# Redesigning a minibinder against a Mesorhizobium winged helix-turn-helix regulator

The target is a winged helix-turn-helix transcriptional regulator from an unclassified Mesorhizobium.

Target sequence: MPESTDDPPKKPPLIGALLRVPALAIHRKLIRDLRASGFDDLSPPHMAVIQYPGPDGMRPSALAERAAMSKQAMNQLLKTLEGMGYIIRSAAPDDAGGTVVNFTDRGRAAYQKMADILLDIEREWAEELGPKRFQELKTLLGDLWDTPLIR

Starting binder: SKAEKFLEKAEKAYFEGKISEPEFMKLFMYALALDLGDEKSMKLVLKMMDDDERKRAKKYEKN

Predicted complex (target, then binder):
Amino acid sequence: MPESTDDPPKKPPLIGALLRVPALAIHRKLIRDLRASGFDDLSPPHMAVIQYPGPDGMRPSALAERAAMSKQAMNQLLKTLEGMGYIIRSAAPDDAGGTVVNFTDRGRAAYQKMADILLDIEREWAEELGPKRFQELKTLLGDLWDTPLIR
Amino acid sequence: SKAEKFLEKAEKAYFEGKISEPEFMKLFMYALALDLGDEKSMKLVLKMMDDDERKRAKKYEKN
Repeated sequence: MPESTDDPPKKPPLIGALLRVPALAIHRKLIRDLRASGFDDLSPPHMAVIQYPGPDGMRPSALAERAAMSKQAMNQLLKTLEGMGYIIRSAAPDDAGGTVVNFTDRGRAAYQKMADILLDIEREWAEELGPKRFQELKTLLGDLWDTPLIR
Repeated sequence: SKAEKFLEKAEKAYFEGKISEPEFMKLFMYALALDLGDEKSMKLVLKMMDDDERKRAKKYEKN
């Protein structure tokens, strides 16, 4: 195996790998920075759930659907997140049956920190690629977002 | 990397219709925990899986 010569050019990655590898890097940095900010008890499944409840809360069944998880898996995560102090469950305001998941102050702080870290990642990528080229990348991905190819 | 190879297998299975979107999302979370070297997170994700899903995750991790 030659160590002193250039290898032949390898086949460029297809679009699946081009999206998957950077997405993994984004999630890795997000988790590491979030933990360093005082949320060191969160794991990837917790963070996948925390991104969804809005200010008005969300029912567990809707959370499971949005997160693409089974109802059983979501219920297990919600118990853990409640015990860790990130969410609370309360009665639905408009219905006699069922609960709504809402953030605690700690949950809202974690959500806000996640948003801040994601913005920092975008600034770093814009610096690396150039702001114009980074914005073009985002525009192209956004153009696909609303098409039947993605949705 | 090991996590990238794991995800490539999971994505192929999902594209081929062999696994559902919920299973793919669990495999993605497992790959992320693997990439972090975070055994506690890996165990949490495995607990969210059924037996067939765990077998698939272990197979993808070893190959």

All structures and binding effects described here are computed predictions, not laboratory measurements.

## Round 1: E4L and L34I

Problem: What do E4L in the binder's first helix and L34I in its second do?

Solution: Predicted affinity rises, and this design becomes the template for further swaps. E4 rests against target V21, whereas L4 reaches both V21 and L24, a greasy patch that plausibly suits leucine better than a charged glutamate. Position 34 has no steady target contact either way, though its contribution cannot be separated.

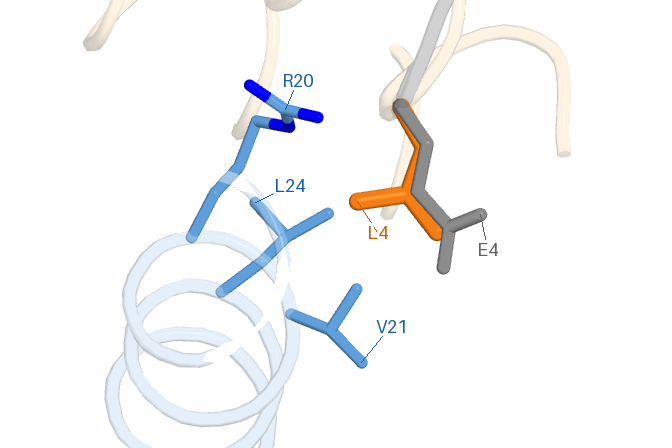
E4L beside target R20, V21 and L24, with the old side chain gray, the new one orange and target residues blue. Only one of the repeated predictions is pictured each time, with dashes for its possible hydrogen bonds; the text counts only contacts that most of the models share.

## Round 2: L4E and D35S

Problem: How does the template respond to L4E with D35S in helix 2?

Solution: Predicted affinity is essentially unchanged, so the template stays. E4 keeps target V21 but loses L24. Binder position 35 also leaves L24 and trades its salt bridge to target R28 for a hydrogen bond, suggesting that a neutral polar group can serve this arginine.

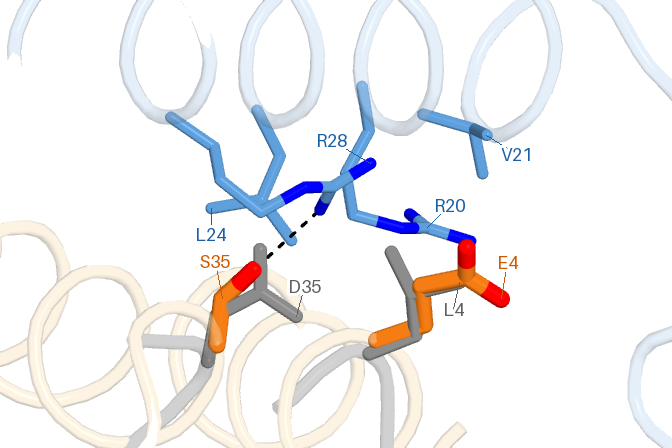
D35S and L4E with target R20, V21, L24 and R28.

## Round 3: M25Y, D38S and M48Y

Problem: What follows from M25Y in helix 2, D38S in the following loop and M48Y in helix 3?

Solution: The design is expected to be a much weaker binder and is dropped. It has no reliable modelled position, so only the old contacts offer clues. Serine cannot preserve D38's salt bridge to target R35, and a rigid tyrosine ring may fit poorly where flexible M48 lies against target P45, M69 and A73. M25 only grazes the target.

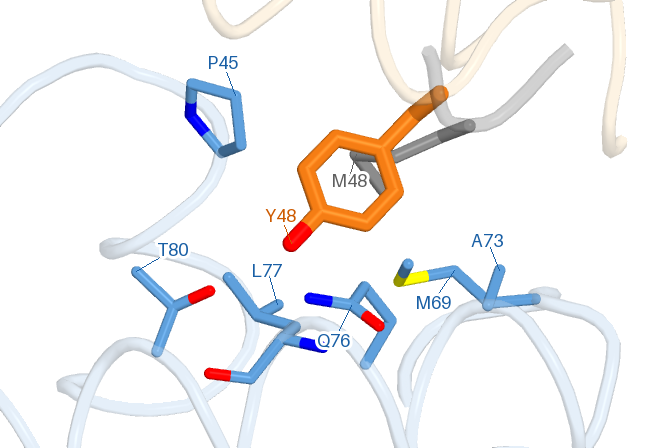
M48Y near target P45, M69 and A73.

## Round 4: L4Q, F28Y and L44Y

Problem: What happens with L4Q, F28Y and L44Y, one in each of the first three helices?

Solution: Predicted binding holds about level, and the template is retained. Y28 adds a hydrogen bond to the existing contact with target H27, and Y44 touches target S43 as well as P45 and H46. However, Q4 loses target L24, and binder M29 and M48 lose target M69. Gains and losses may cancel.

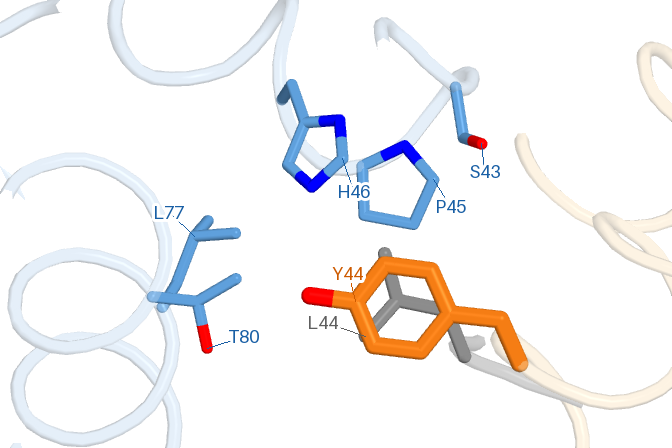
L44Y beside target S43, P45 and H46.

## Round 5: L36F

Problem: What does L36F, late in helix 2, do alone?

Solution: It is predicted to weaken binding and is not kept. L36 nestles against target R28, I31 and P44, while the variant cannot be placed with confidence. Both side chains are hydrophobic, so the likely difficulty is the ring's size or shape.

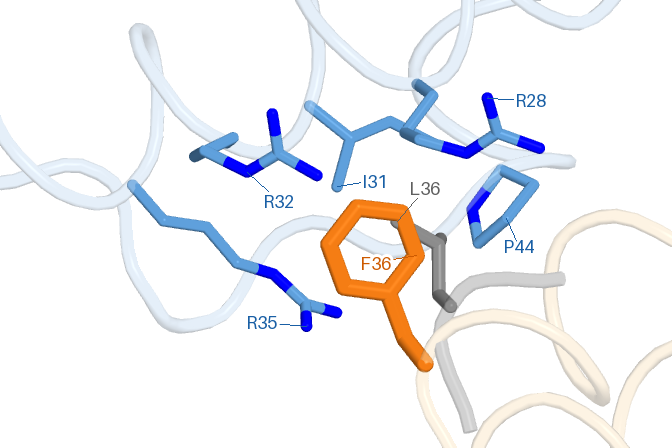
L36F among target R28, I31 and P44.

## Round 6: E11W and M29V

Problem: How does the binder fare with E11W in helix 1 and M29V in helix 2?

Solution: Predicted affinity is lower, so the template stands. The new arrangement is uncertain, but tryptophan cannot replace E11's salt bridge to target R20. Short, branched valine may also fail to span target P45 and M69 as M29 does. Either swap could be responsible.

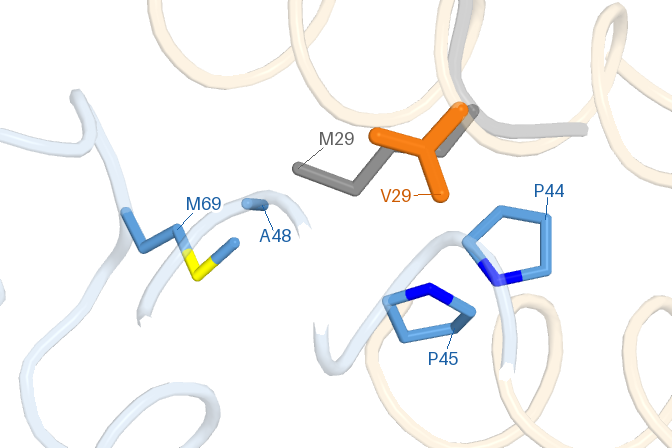
M29V near target P45 and M69.

## Round 7: F28E, L36D, S41A and K47A

Problem: What comes of F28E and L36D in helix 2, plus S41A and K47A in helix 3?

Solution: Predicted affinity falls sharply, and the design, which has no dependable pose, is discarded. In the template, F28 touches target H27, S41 hydrogen-bonds to target R35 and S43, and K47 meets target Q76. L36D is a plausible culprit because it brings charge to the nonpolar surface of target I31 and P44, but it is not isolated.

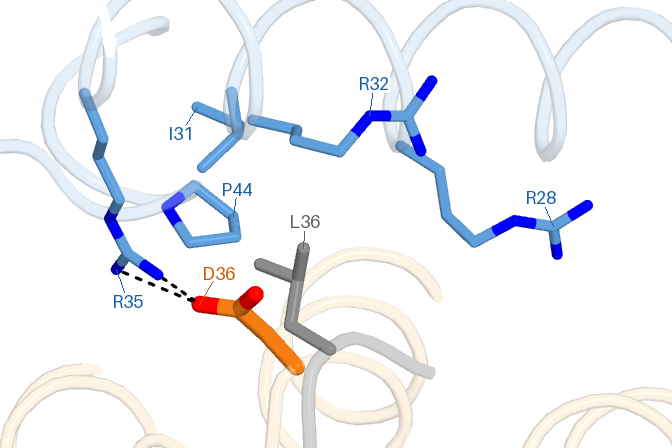
L36D near target R28, I31 and P44.

## Round 8: L7A and D35N

Problem: What is the effect of L7A in helix 1 together with D35N?

Solution: The pair is predicted to impair binding and is set aside, its placement unresolved. Alanine removes most of the side chain that L7 lays against target R20, and asparagine gives up D35's salt bridge to target R28. Since losing that charge is tolerated in round 2, the shortened L7 may matter more.

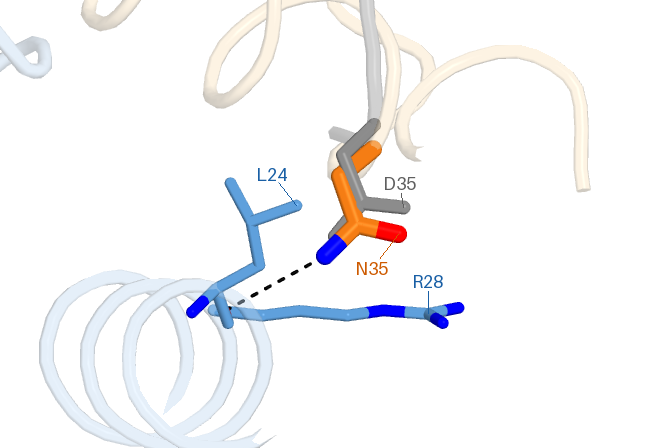
D35N beside target L24 and R28.

## Round 9: L44M

Problem: What does L44M in helix 3 do by itself?

Solution: This design is expected to be a stronger binder and becomes the template. M44 keeps leucine's contacts with target P45 and H46 and adds S43, perhaps because an unbranched chain follows the surface more easily. Tyrosine also reaches S43 in round 4, and some contacts elsewhere lapse here, so the added contact is an incomplete explanation.

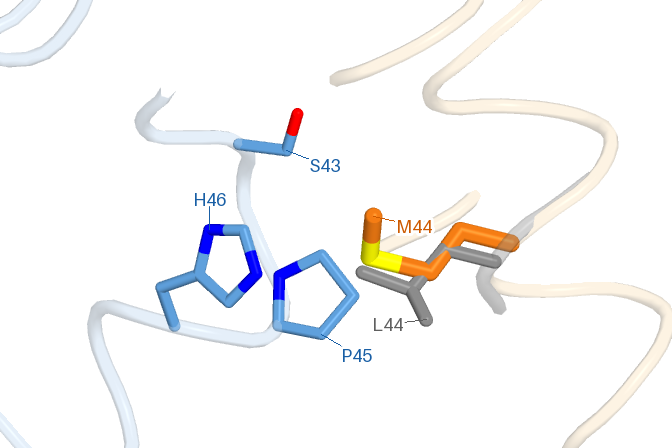
L44M against target S43, P45 and H46.

## Round 10: L7Q, E21R, F28K and L36F

Problem: How do L7Q in helix 1 and E21R, F28K and L36F in helix 2 work together?

Solution: Predicted affinity is far lower, and none is adopted. No trustworthy complex emerges. The first three swaps alter contacts with target R20, A68 and H27, respectively. L36F is already unfavorable alone, so the result says little about the others.

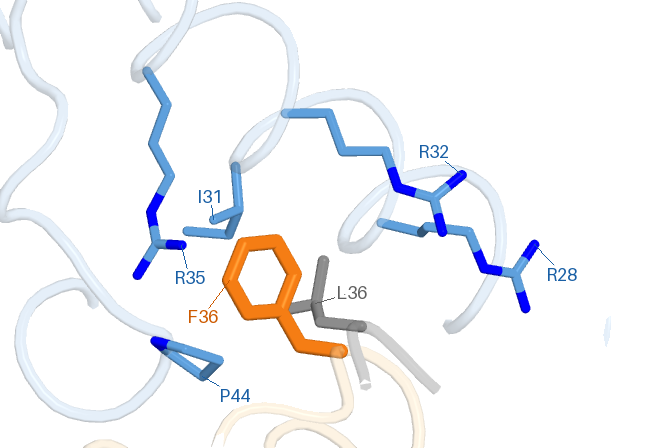
L36F with target R28, I31, R32 and P44.

## Round 11: E8Q, P22L, A31W and D38L

Problem: What results from E8Q in helix 1, P22L and A31W in helix 2, and D38L in the loop?

Solution: The set is predicted to weaken binding greatly and is rejected, with no convincing pose to inspect. D38L removes the salt bridge to target R35, and tryptophan may crowd the spot where A31 brushes target L24. E8 and P22 touch target R20 and A68, respectively, so their replacements could also contribute.

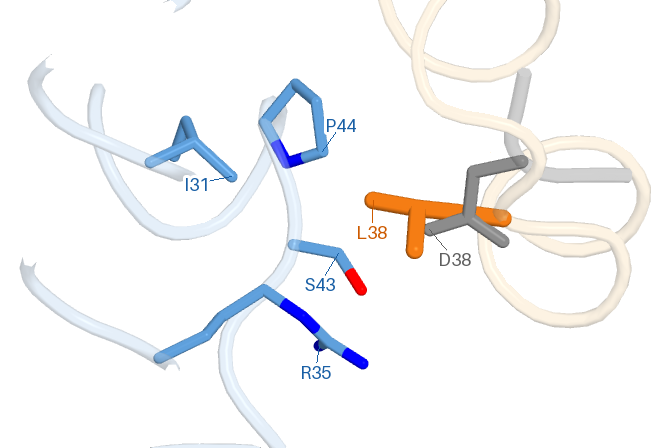
D38L near target R35, S43 and P44.

## Round 12: A3G, L4E and D38E

Problem: What happens when A3G and L4E in helix 1 accompany D38E?

Solution: Predicted affinity falls, leaving the template in place. E4 loses target V21, keeps L24 and forms a salt bridge with target R28, while binder L36 loses its contact with that arginine. E38 still pairs with target R35. Position 3 only skims target L24 either way, but glycine may loosen the helix. An extra salt bridge evidently guarantees no predicted gain.

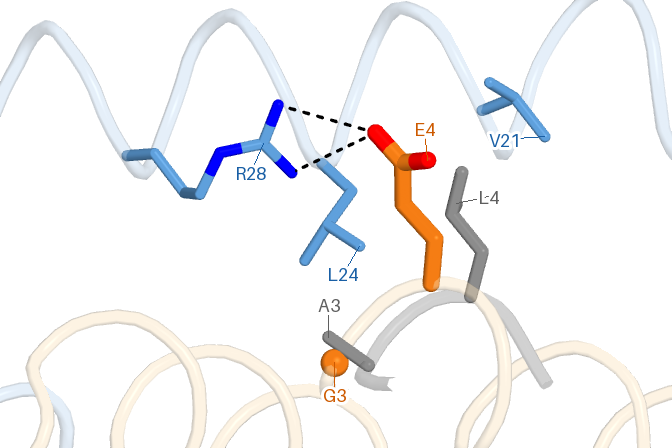
L4E and A3G near target V21, L24 and R28.

## Round 13: E21K, M25T and D35S

Problem: How does the design respond to E21K, M25T and D35S, all in helix 2?

Solution: Predicted affinity is higher, and all three enter the template. K21 touches target A68 as glutamate does, and T25 remains at the fringe of the target's A67–M69 stretch. S35 keeps target L24 and replaces the salt bridge to R28 with a hydrogen bond, while binder S41 gains target P44. These modest changes do not reveal which swap helps.

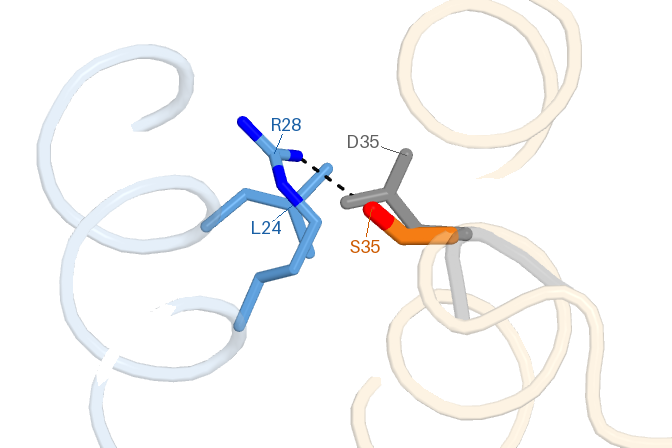
D35S with target L24 and R28.

## Round 14: P22E and D51P

Problem: What do P22E in helix 2 and D51P in helix 4 do?

Solution: Predicted affinity stays about the same, and neither is carried forward. Position 22 shifts from target A68 to M69, apparently an even exchange along one loop. Position 51 has no lasting target contact with either side chain.

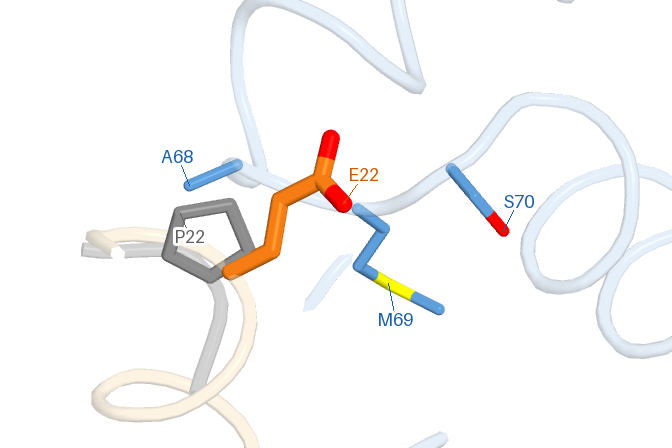
P22E by target A68, M69 and S70.

## Round 15: P22E, K26A, K47S and N63S

Problem: What if P22E comes with K26A in helix 2, K47S in helix 3 and terminal N63S?

Solution: The combination is predicted to strengthen binding and becomes the template. E22 now touches both target A68 and M69, and S47 hydrogen-bonds to target Q76, where K47 had no steady contact. Binder T25 gains a hydrogen bond to the backbone of target A68, and M29 regains target M69. Positions 26 and 63 remain without regular contacts. A closer fit to the target loop may explain the gain, though no swap earns sole credit.

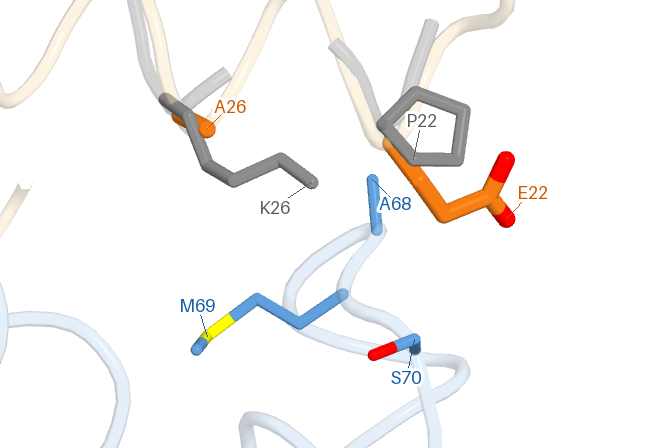
P22E and K26A near target A68, M69 and S70.

## Round 16: L32D, A33M and M44A

Problem: What follows from L32D and A33M in helix 2 with M44A?

Solution: A far weaker binder is expected, so the template remains. The variant's position is unreliable. L32 sits among target L24, H27, R28, I31 and P44, where burying an aspartate is probably costly. M44A strips away much of the side chain covering target P45 and H46, and A33M adds bulk where alanine just reaches target P44.

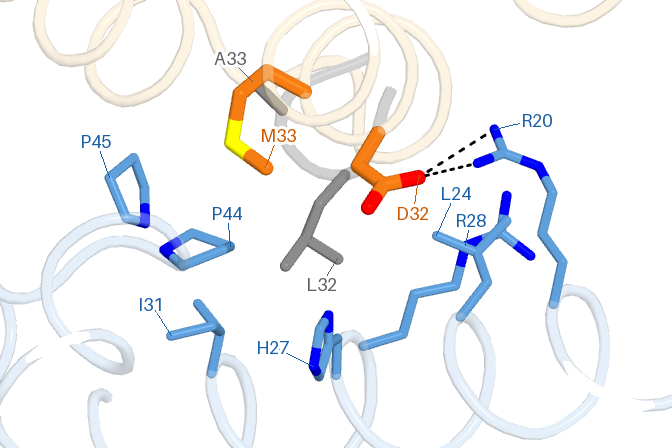
L32D and A33M among target L24, H27, I31 and P44.

## Round 17: T25E and L36D

Problem: How does the template take T25E with L36D?

Solution: Predicted affinity falls steeply, and the design is abandoned without a credible pose. T25E removes the threonine that hydrogen-bonds to the backbone of target A68. L36 lies against target R28, I31, R32 and P44, and the nearby arginines might seem to invite aspartate. As in round 7, though, their positive charge may not compensate for lost hydrophobic packing.

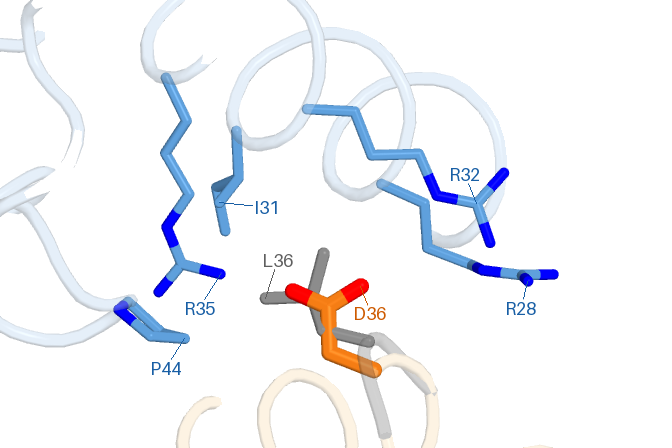
L36D beside target R28, I31, R32 and P44.

## Round 18: L36Q, D38E and V45L

Problem: What is the result of L36Q and D38E with V45L in helix 3?

Solution: They are predicted to impair binding severely and are not kept. The geometry is uncertain. Glutamine puts a polar amide where L36 covers target I31 and P44, and leucine enlarges V45 beside target P45. E38 can pair with target R35, as round 12 shows, so the other swaps are likelier suspects.

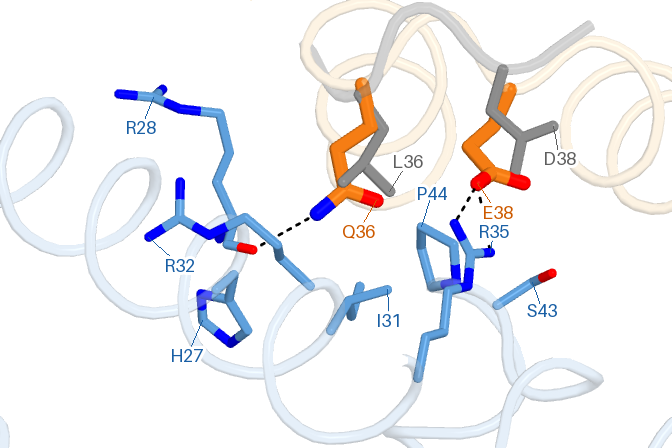
L36Q and D38E near target I31, R35 and P44.

## Round 19: K12N, F28R and S41A

Problem: What happens with K12N in helix 1, together with F28R and S41A?

Solution: Predicted affinity rises, and all three join the template. R28 in the binder loses phenylalanine's contact with target H27, and A41 gives up serine's hydrogen bonds to target R35 and S43. Position 12 makes no steady contact before or after. Binder K21 gains a salt bridge to target E65, which may help, but the contacts largely leave this result unexplained.

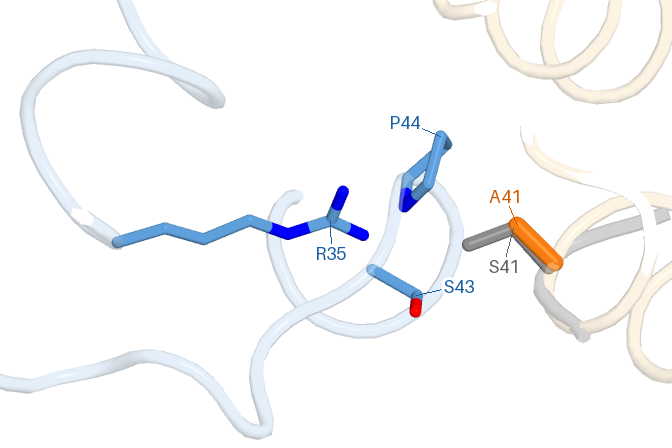
S41A near target R35, S43 and P44.

## What this target wants from a binder

The round 19 design is the best overall, with a confidently modelled interface and much higher predicted affinity than the start.

Final binder: SKALKFLEKAENAYFEGKISKEEFTALRMYALAISLGDEKAMKMVLSMMDDDERKRAKKYEKS

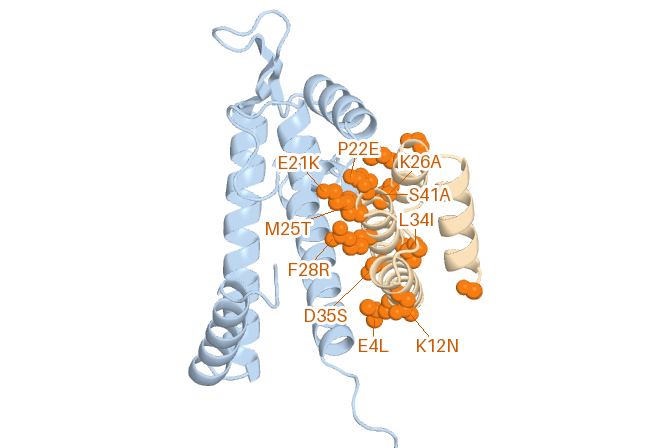
The final complex, with the target pale blue, the binder pale orange and side chains that differ from the start as orange spheres.

The predictions favor an interface carried by nonpolar side chains of moderate size. Binder L4 and L7 cover the target's R20, V21 and L24 patch, L32 and L36 meet the region around target R28 and P44, and M29, M44, V45 and M48 gather around target P45. Single swaps give the firmest evidence, favoring leucine over phenylalanine at 36 and methionine over leucine at 44.

Around this core, the favored design pairs binder E11 with target R20, D38 with target R35 and K21 with target E65. Small hydroxyl side chains supply hydrogen bonds, from T25 to the backbone of target A68 and from S35 to target R28. Binder position 28 need not be aromatic, and 41 need not form hydrogen bonds.

The predictions argue against a bulky ring at binder position 36. With less certainty, since these swaps come in combinations, they also disfavor polar or charged residues at 32 and 36, shorter side chains at 7, 29 and 44, tyrosine at 48, and loss of the negative charge at 11 or 38.